The site considered here, on a STAS domain-containing protein from Mycobacteriaceae, poses a problem of mixed chemistry. A loop rich in leucine, proline and valine lies among charged residues, so a binder must cover nonpolar surface while accommodating both those charges and the loop's polar backbone. The binder is a nanobody, and all its structures and binding outcomes are computed, with none measured experimentally.

Target sequence: MPAEVRACSRHLATVVSVRGEVTAADVDAVVEQVRRFVLPDTAFVLDLSRLTDVAPEGAALLTVIDDDCAAAGVEWALVSGPAAEALLDEPIRDRLLPLVKSVADALHDFADAMTTRRSLLLPMLKRSA

Starting nanobody: QVQLQESGGGLVQAGGSLRLSCAASERTSYVNYVGWFRQAPGREREFLAQIKWRDGGTYYAESVKDRTTISRDNAKNTVYLEMNNLNADDTGIYFCAASRYLTPSGPSDYDYWGQGTQVTVSS

Backbone model:
């Protein structure tokens, strides 16, 4: 089944879910669909927990989003899953990715970060490798 | 993948202190936390402390926080555990572990483990 991208606006973030299979042939299209939801002034969650299969080229999804979020100053979190775990081993091993266990954990992290920013009056800095 | 090697275990007198080291391979750039656990015979693995790799933030188990310090030396790629005022209940195997997660909440959230180092507290 082809990959399916769904986006939902939540309290503190845009949550983008990718379901189904990401093949080498469709990875560029999936990346373009996902990256349009990296919006200024809003945190971003990439939820890959519902992927059923992903080609190694699917690592581009992680690297492009990491780069786009860093360039835009957007906080983001990554929810992995059984299929997506393969992407976290080799191709992106030198990157520090903002891995969380669930969308709920991501939202709690964003809420905590917002409270800390208000308390310290400092710009939020996104970590990257 | 990251490899962890503990050292510094052994026999310690009650009331004494321990200082353990966890040397990580040069490939730690993709982990968010390094932590210490221990396991007494017949018991579950117990969290002791963790340090966030990039900013040095530390978190301690409530039961040991008043006598325990976790620290790091980025130049040596090494994390340390110091614990004072030891007693017999501190006897066990001490493990270093690393997690890719931003919010690890238990041993199952730690992806990489050292082999452990034995600490024995004598009276």
């Amino acid at each position: 089944m082809p990959a399916e991208v769904r986006a939902c606006s939540r309290h503190l973030a845009t949550v983008v879910s990718v379901r189904g299979e990401v093949t080498a042939a469709d990875v560029d299209a999936v990346v373009e669909q996902v990256r349009r939801f990296v919006l200024p002034d809003t945190a971003f969650v990439l939820d890959l927990s519902r992927l059923t299969d992903v080609a190694p080229e699917g690592a581009a999804l992680l690297t492009v989003i990491d780069d786009d979020c860093a360039a835009a100053g957007v906080e983001w979190a990554l929810v992995s899953g059984p299929a997506a775990e393969a992407l976290l081993d080799e191709p992106i091993r030198d990157r520090l990715l903002p891995l969380v266990k669930s969308v709920a954990d991501a939202l709690h992290d964003f809420a905590d970060a917002m409270t800390t920013r208000r308390s310290l009056l400092l710009p939020m800095l996104k970590r990257s490798a | 993948q990251v490899q962890l090697q503990e050292s510094g275990g052994g026999l310690v007198q009650a009331g004494g202190s321990l200082r353990l080291s966890c040397a990580a391979s040069e490939r730690t750039s993709y982990v968010n936390y390094v932590g210490w656990f221990r396991q007494a015979p017949g018991r579950e693995r117990e969290f002791l402390a963790q340090i966030k790799w990039r900013d040095g933030g530390t978190y301690y188990a409530e039961s040991v926080k008043d006598r325990t310090t976790i620290s790091r030396d980025n130049a040596k790629n090494t994390v340390y555990l110091e614990m004072n005022n030891l007693n017999a209940d501190d006897t066990g195997i001490y493990f270093c572990a690393a997690s890719r997660y931003l919010t690890p909440s238990g041993p199952s959230d730690y992806d990489y483990w050292g082999q452990g180092t034995q600490v024995t507290v004598s009276s």

Numbering runs sequentially along each chain, not by an antibody scheme, and residues belong to the binder unless marked as the target's. Initially, CDR1 and CDR2 meet target R93, L96 and L97, while CDR3 follows target P98 to K101 and reaches target E85. Each candidate is made from, and compared with, the best design so far, called the baseline.

## Candidate 1

Taken together, S29→L and V31→A appear neutral for predicted binding, and the baseline stands. In CDR1, S29 grazes target R93 to L96, whereas leucine finds no lasting contact. Position 31 skims target L96 with either side chain, and R54 stops resting against that residue.

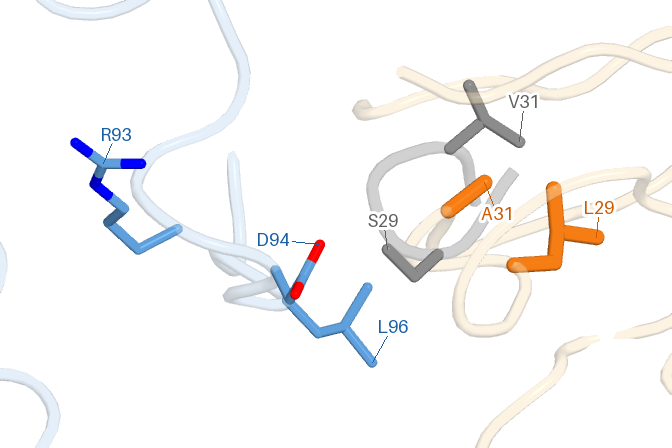
S29→L and V31→A near target R93, D94 and L96, with old side chains gray, new ones orange and target residues blue. Throughout, dashed lines are the polar contacts of just the one model drawn; only those that persist from model to model count as bonds in the text.

## Candidate 2

The W53→F, Y101→L variant may well bind more tightly, by prediction, and becomes the baseline. Neither aromatic residue at CDR2 position 53 steadily touches the target, and in CDR3, leucine lies against target L99, V100 and K101 as tyrosine does. These contacts do not explain the gain.

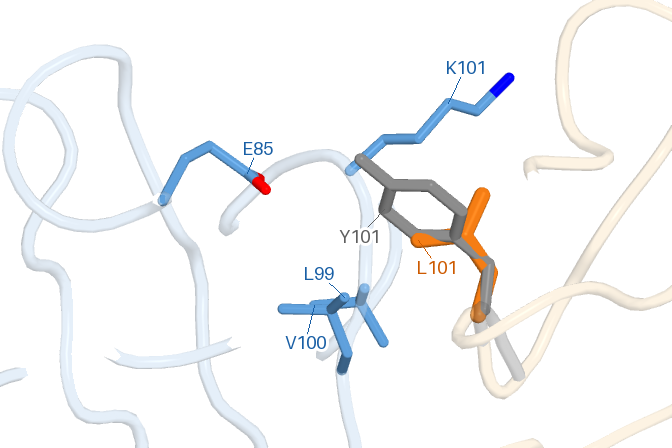
Y101→L beside target E85, L99, V100 and K101.

## Candidate 3

With R54→K, L101→Y, L102→V and T103→N, computed binding is likely on par with the baseline, which is retained. Lysine lacks arginine's packing and backbone hydrogen bond at target L96, while position 101 keeps its partners. V102 loses target V100 but preserves the backbone bond to target L99. N103 exchanges packing for a hydrogen bond to target D109, possibly offsetting these losses.

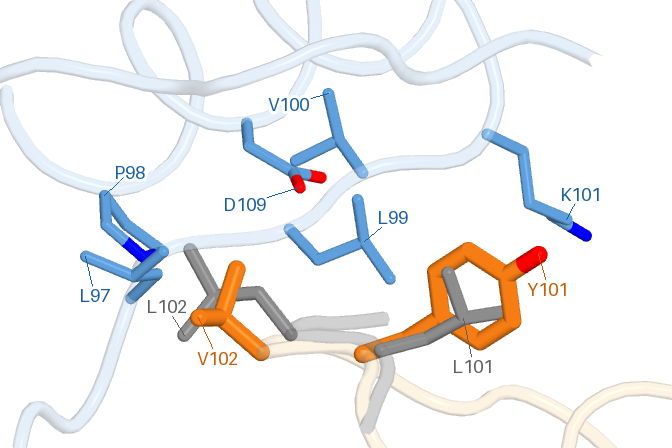
L102→V and L101→Y along target L97 to K101 and D109.

## Candidate 4

F53→L with L101→Y is expected to leave the nanobody far less able to bind, and is discarded. No reliable pose emerges. Since Y101 is tolerated in earlier designs, suspicion falls on position 53, where an aromatic ring may support the binder's own loops.

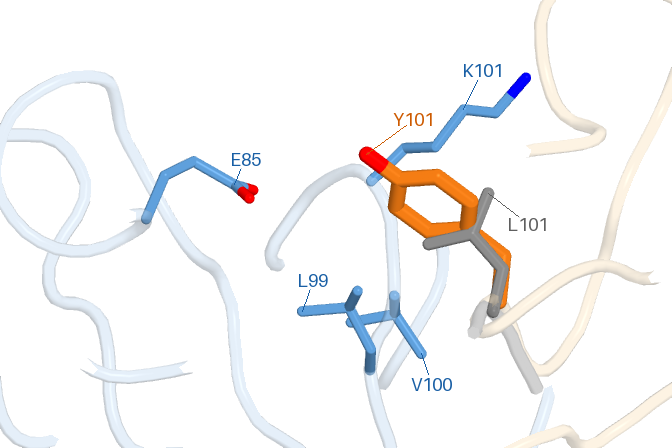
L101→Y beside target E85, L99, V100 and K101.

## Candidate 5

Carrying R100→I and L101→D, the binder falls far below the baseline in modelled binding. It cannot be placed with confidence. Isoleucine cannot reproduce the salt bridge from R100 to target E85, and aspartate brings charge to a position that covers nonpolar target L99 and V100. Either could be costly.

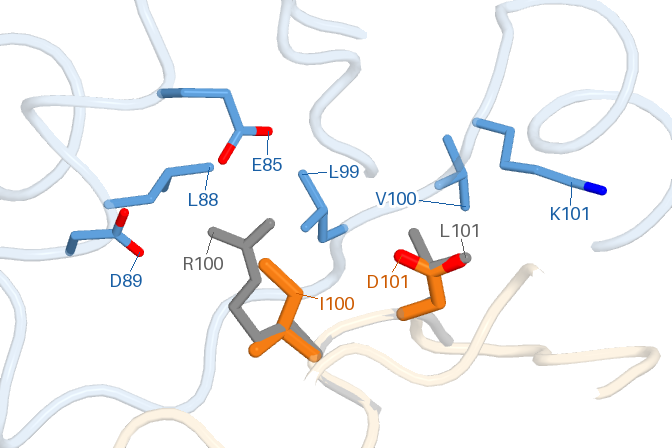
R100→I and L101→D laid onto the baseline pose, near target E85 and L99 to K101.

## Candidate 6

Together, T103→L and D109→W appear to disfavor predicted binding strongly. The pose becomes uncertain. In the baseline, T103 touches target D109, while the binder's own D109 forms a salt bridge with target K101. Hydrophobic replacements plausibly suit these charged partners poorly.

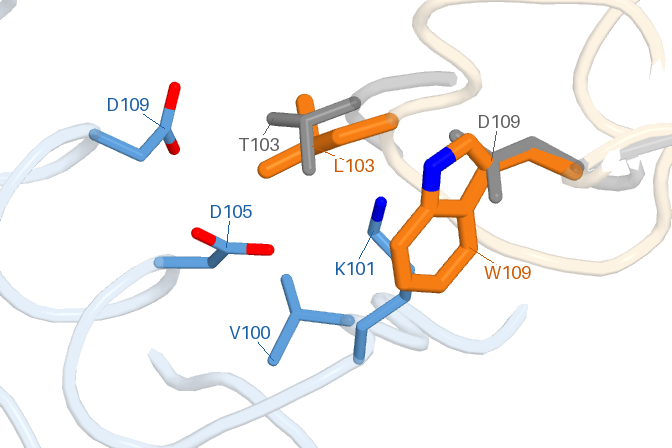
T103→L and D109→W overlaid on the baseline pose, with target V100, K101, D105 and D109.

## Candidate 7

The N32→V, S105→W variant may well bind far less tightly than the baseline, according to the computation. Its position is unresolved. N32 lies against target L96 and hydrogen-bonds to the backbone of target L97, which a valine side chain cannot do. S105 only brushes target K101, although tryptophan's bulk could also interfere.

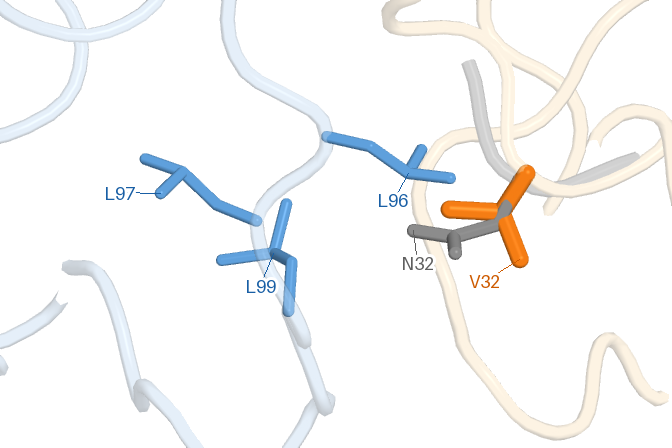
N32→V laid onto the baseline pose, beside target L96, L97 and L99.

## Candidate 8

With N32→Y and L101→I, predicted binding is likely much looser than the baseline's. No dependable complex results. Tyrosine may be too large for asparagine's place by the backbone of target L97, and branching in isoleucine could alter the fit against target L99 to K101.

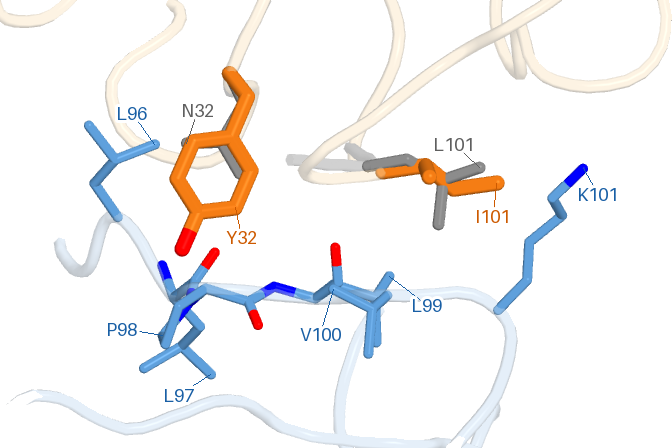
N32→Y and L101→I overlaid on the baseline pose, along target L96 to K101.

## Candidate 9

Y30→F with V31→I is expected to leave the nanobody less able to bind, and is not kept. Y30 rests against target R93, whereas phenylalanine only grazes target R93, R95 and L96. Position 31 remains marginal at target L96. The tyrosine hydroxyl may suit this polar edge, although its effect is not isolated.

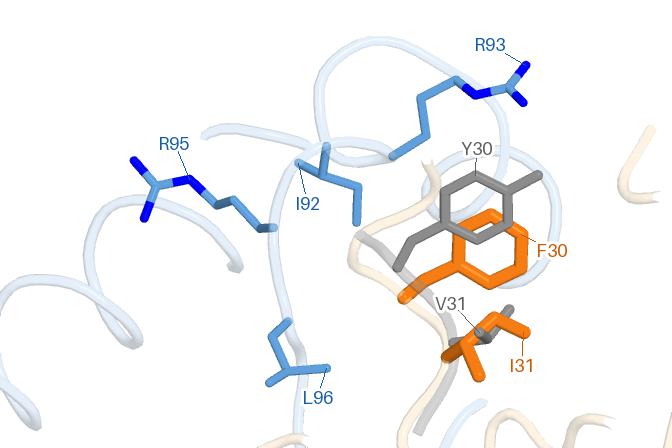
Y30→F and V31→I near target I92, R93, R95 and L96.

## Candidate 10

Carrying R100→D and L101→I, the binder greatly underperforms the baseline in modelled binding. It has no well-defined pose. Aspartate would put a like charge near target E85 in place of a salt bridge, a reasonable cause, though isoleucine may contribute as well.

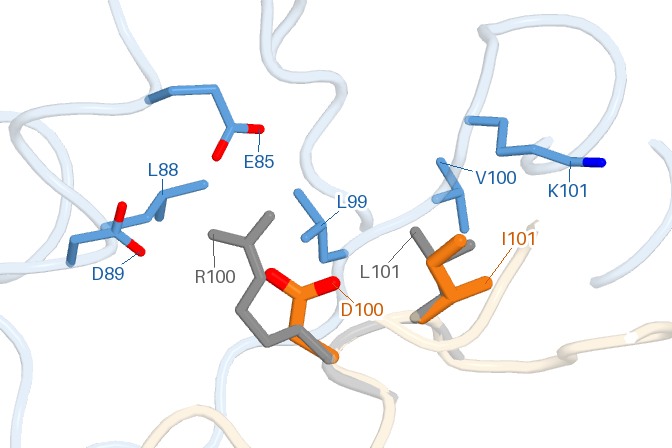
R100→D and L101→I laid onto the baseline pose, near target E85, D89 and L99 to K101.

## Candidate 11

As a pair, Y30→W and L101→F appear to disfavor predicted binding, so the baseline holds. Tryptophan still meets target R93, and phenylalanine still covers target L99, V100 and K101. The unchanged partners leave the decline unexplained.

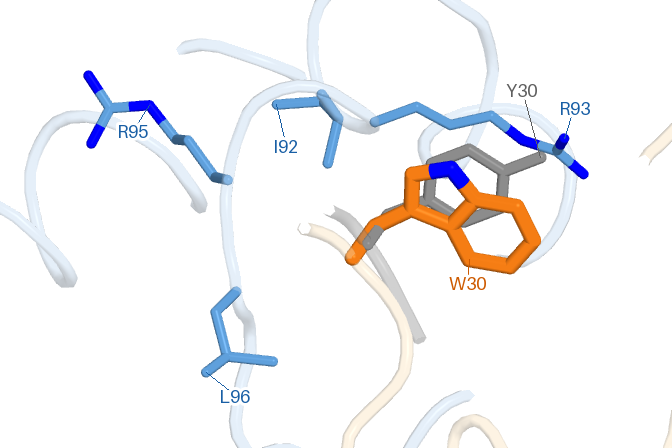
Y30→W beside target I92, R93, R95 and L96.

## Candidate 12

The Y33→G, L101→Y variant may well bind more tightly, as modelled, and becomes the baseline. CDR1 position 33 has no stable target contact before or after, and tyrosine retains leucine's partners. Elsewhere, K52 gains a salt bridge to target D109 and R54 settles against target P98. Removing the ring at 33 may give CDR2 room to approach.

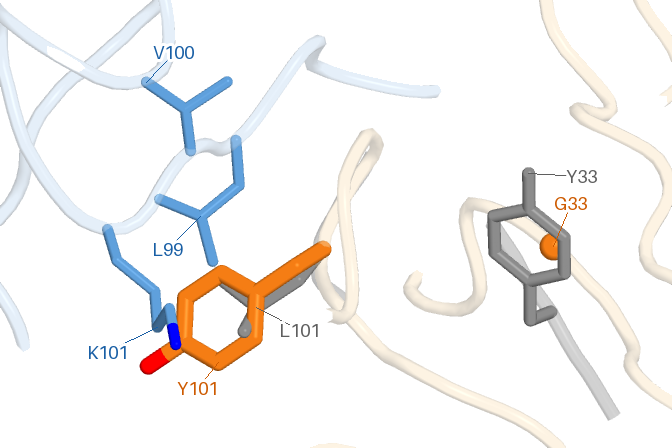
L101→Y and Y33→G with target L99, V100 and K101.

## Candidate 13

With F53→H, R54→D, L102→F and S105→A, computed binding is likely far looser than the baseline's. No trustworthy pose is found. Baseline R54 forms a salt bridge with target D66, which aspartate would repel, and alanine cannot keep the hydrogen bond from S105 to target K101. Phenylalanine may crowd target P98 and V100, while histidine changes a ring that skims target L96. These effects cannot be separated.

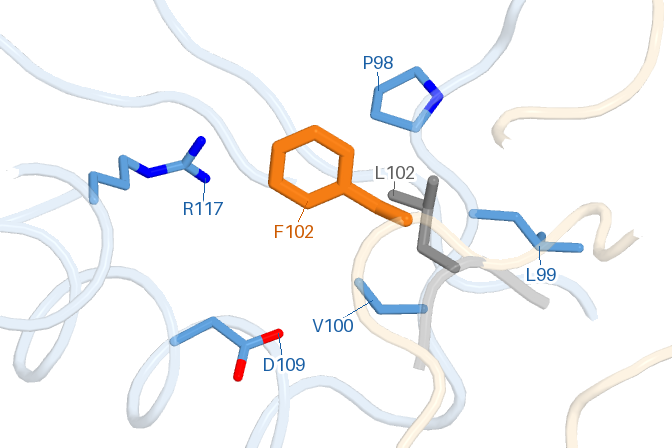
L102→F among target P98, L99, V100, D109 and R117.

## Candidate 14

L102→V, T103→S, P107→E and Y110→F are expected to leave the nanobody better able to bind, and all enter the baseline. Valine gives up target V100 but keeps target P98 and the backbone bond to target L99. Serine hydrogen-bonds to target D109 where threonine only packs, and positions 107 and 110 remain without steady contact. S29 gains a backbone bond to target L97, while K52 loses its salt bridge. The new hydrogen bonds may outweigh the losses.

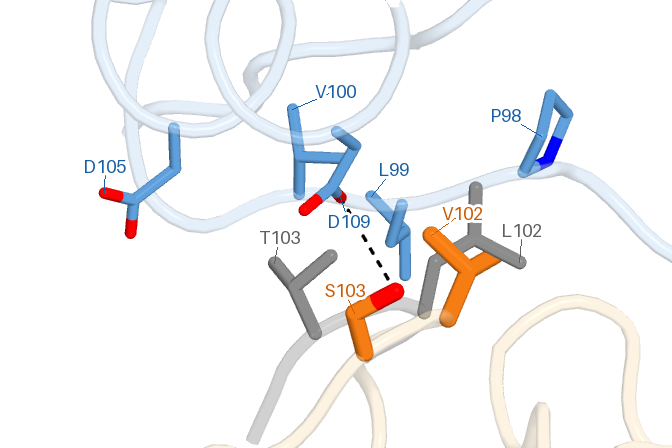
L102→V and T103→S beside target P98 to V100, D105 and D109.

## Candidate 15

Carrying R27→K and R54→G, the binder trails the baseline by a wide margin in predicted binding. Lysine loses only a faint contact with target R93, whereas glycine forfeits packing against target L96 and P98 and a hydrogen bond to the former's backbone. S29 shifts its bonding from target L97 to target R93 and L96, and Y30 meets target R93. Since candidate 3 tolerates K54 despite weaker contacts, length or positive charge may matter here.

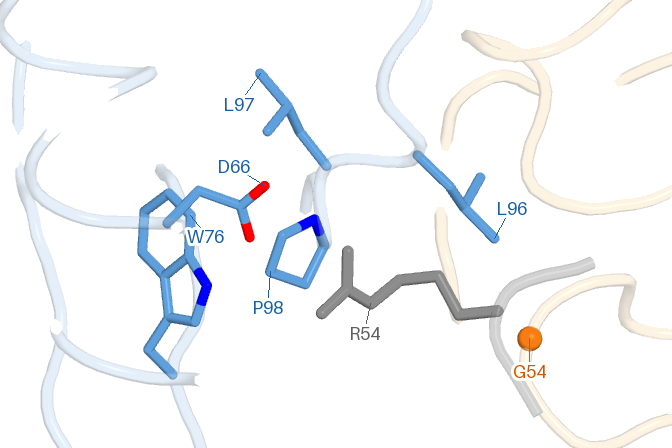
R54→G near target D66, W76 and L96 to P98.

## Candidate 16

In combination, T28→S, S29→N, N32→E and Y101→E appear to disfavor computed binding greatly, and none is kept. The complex is poorly defined. T28 is peripheral, but S29 nestles against target I92 and L97 and bonds to the backbone of target L88 and L97, where asparagine may not fit. The glutamates would bring charge beside nonpolar target L96 and L99.

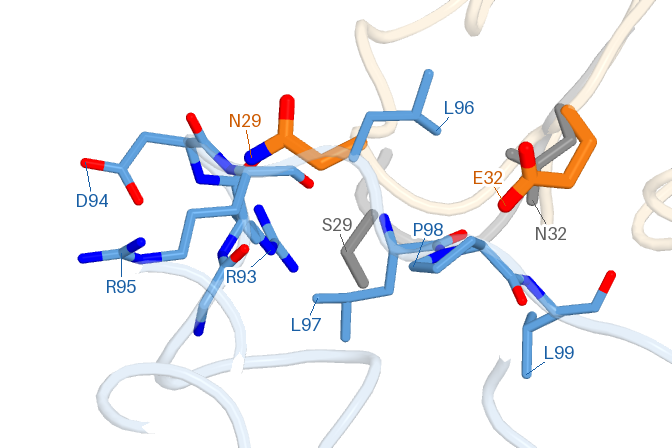
S29→N and N32→E overlaid on the baseline pose, along target I92 to L99.

## Candidate 17

The variant with R27→M, S29→G, N32→Q and Y101→A may well bind far less tightly, by prediction, and the baseline stays. Its placement is unreliable. R27 hardly reaches target R93, but glycine removes the serine hydroxyl, glutamine lengthens the side chain that bonds to target L97, and alanine offers little cover for target L99 to K101. Any of these could contribute.

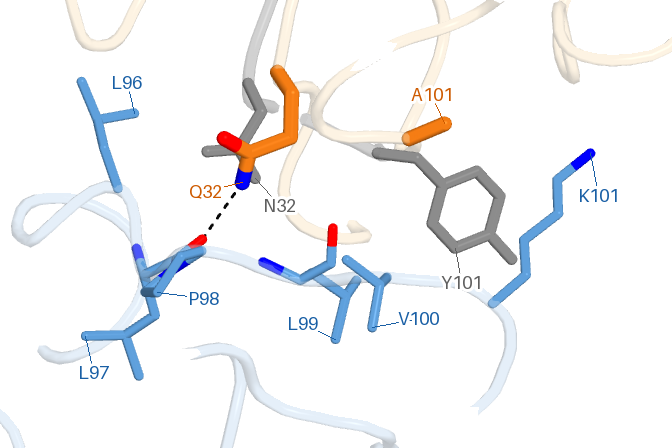
N32→Q and Y101→A along target L96 to K101.

## The resulting design

Candidate 14 is the best overall, with predicted binding far better than the start and a confidently modelled interface. It carries Y33→G, W53→F, L102→V, T103→S, P107→E and Y110→F, with position 101 back to tyrosine.

Final sequence: QVQLQESGGGLVQAGGSLRLSCAASERTSYVNGVGWFRQAPGREREFLAQIKFRDGGTYYAESVKDRTTISRDNAKNTVYLEMNNLNADDTGIYFCAASRYVSPSGESDFDYWGQGTQVTVSS

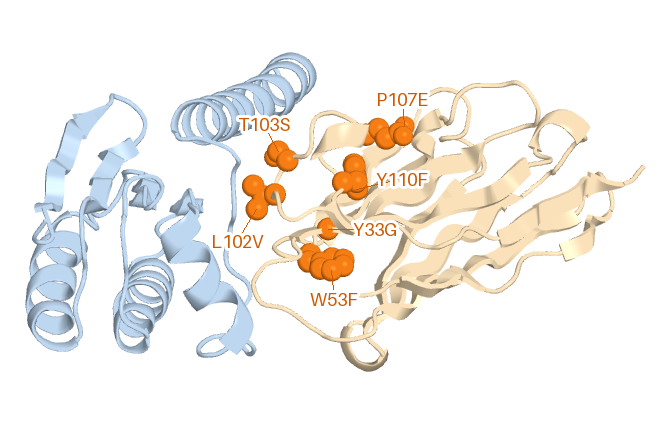
The final complex, with the target pale blue, the binder pale orange and side chains that differ from the start as orange spheres.

The predictions favor a binder that hydrogen-bonds to the target loop's backbone while covering its nonpolar side chains. Small polar S29 and N32 engage target L97, long cationic R54 lies over target L96 and P98, and valine or leucine at 102 pairs its backbone with target L99. Tyrosine or leucine suits 101, and tyrosine at 30 rests against target L88. Around this core, E26, R100 and D109 form salt bridges with target R93, E85 and K101 respectively, while S103 bonds to target D109.

Because replacements come in groups, individual preferences remain inferences. Within that limit, the predictions favor glycine at 33 and phenylalanine at 53, and weigh against replacing N32, removing or reversing the charges at binder positions 54, 100 and 109, or placing an acidic or very small residue at 101.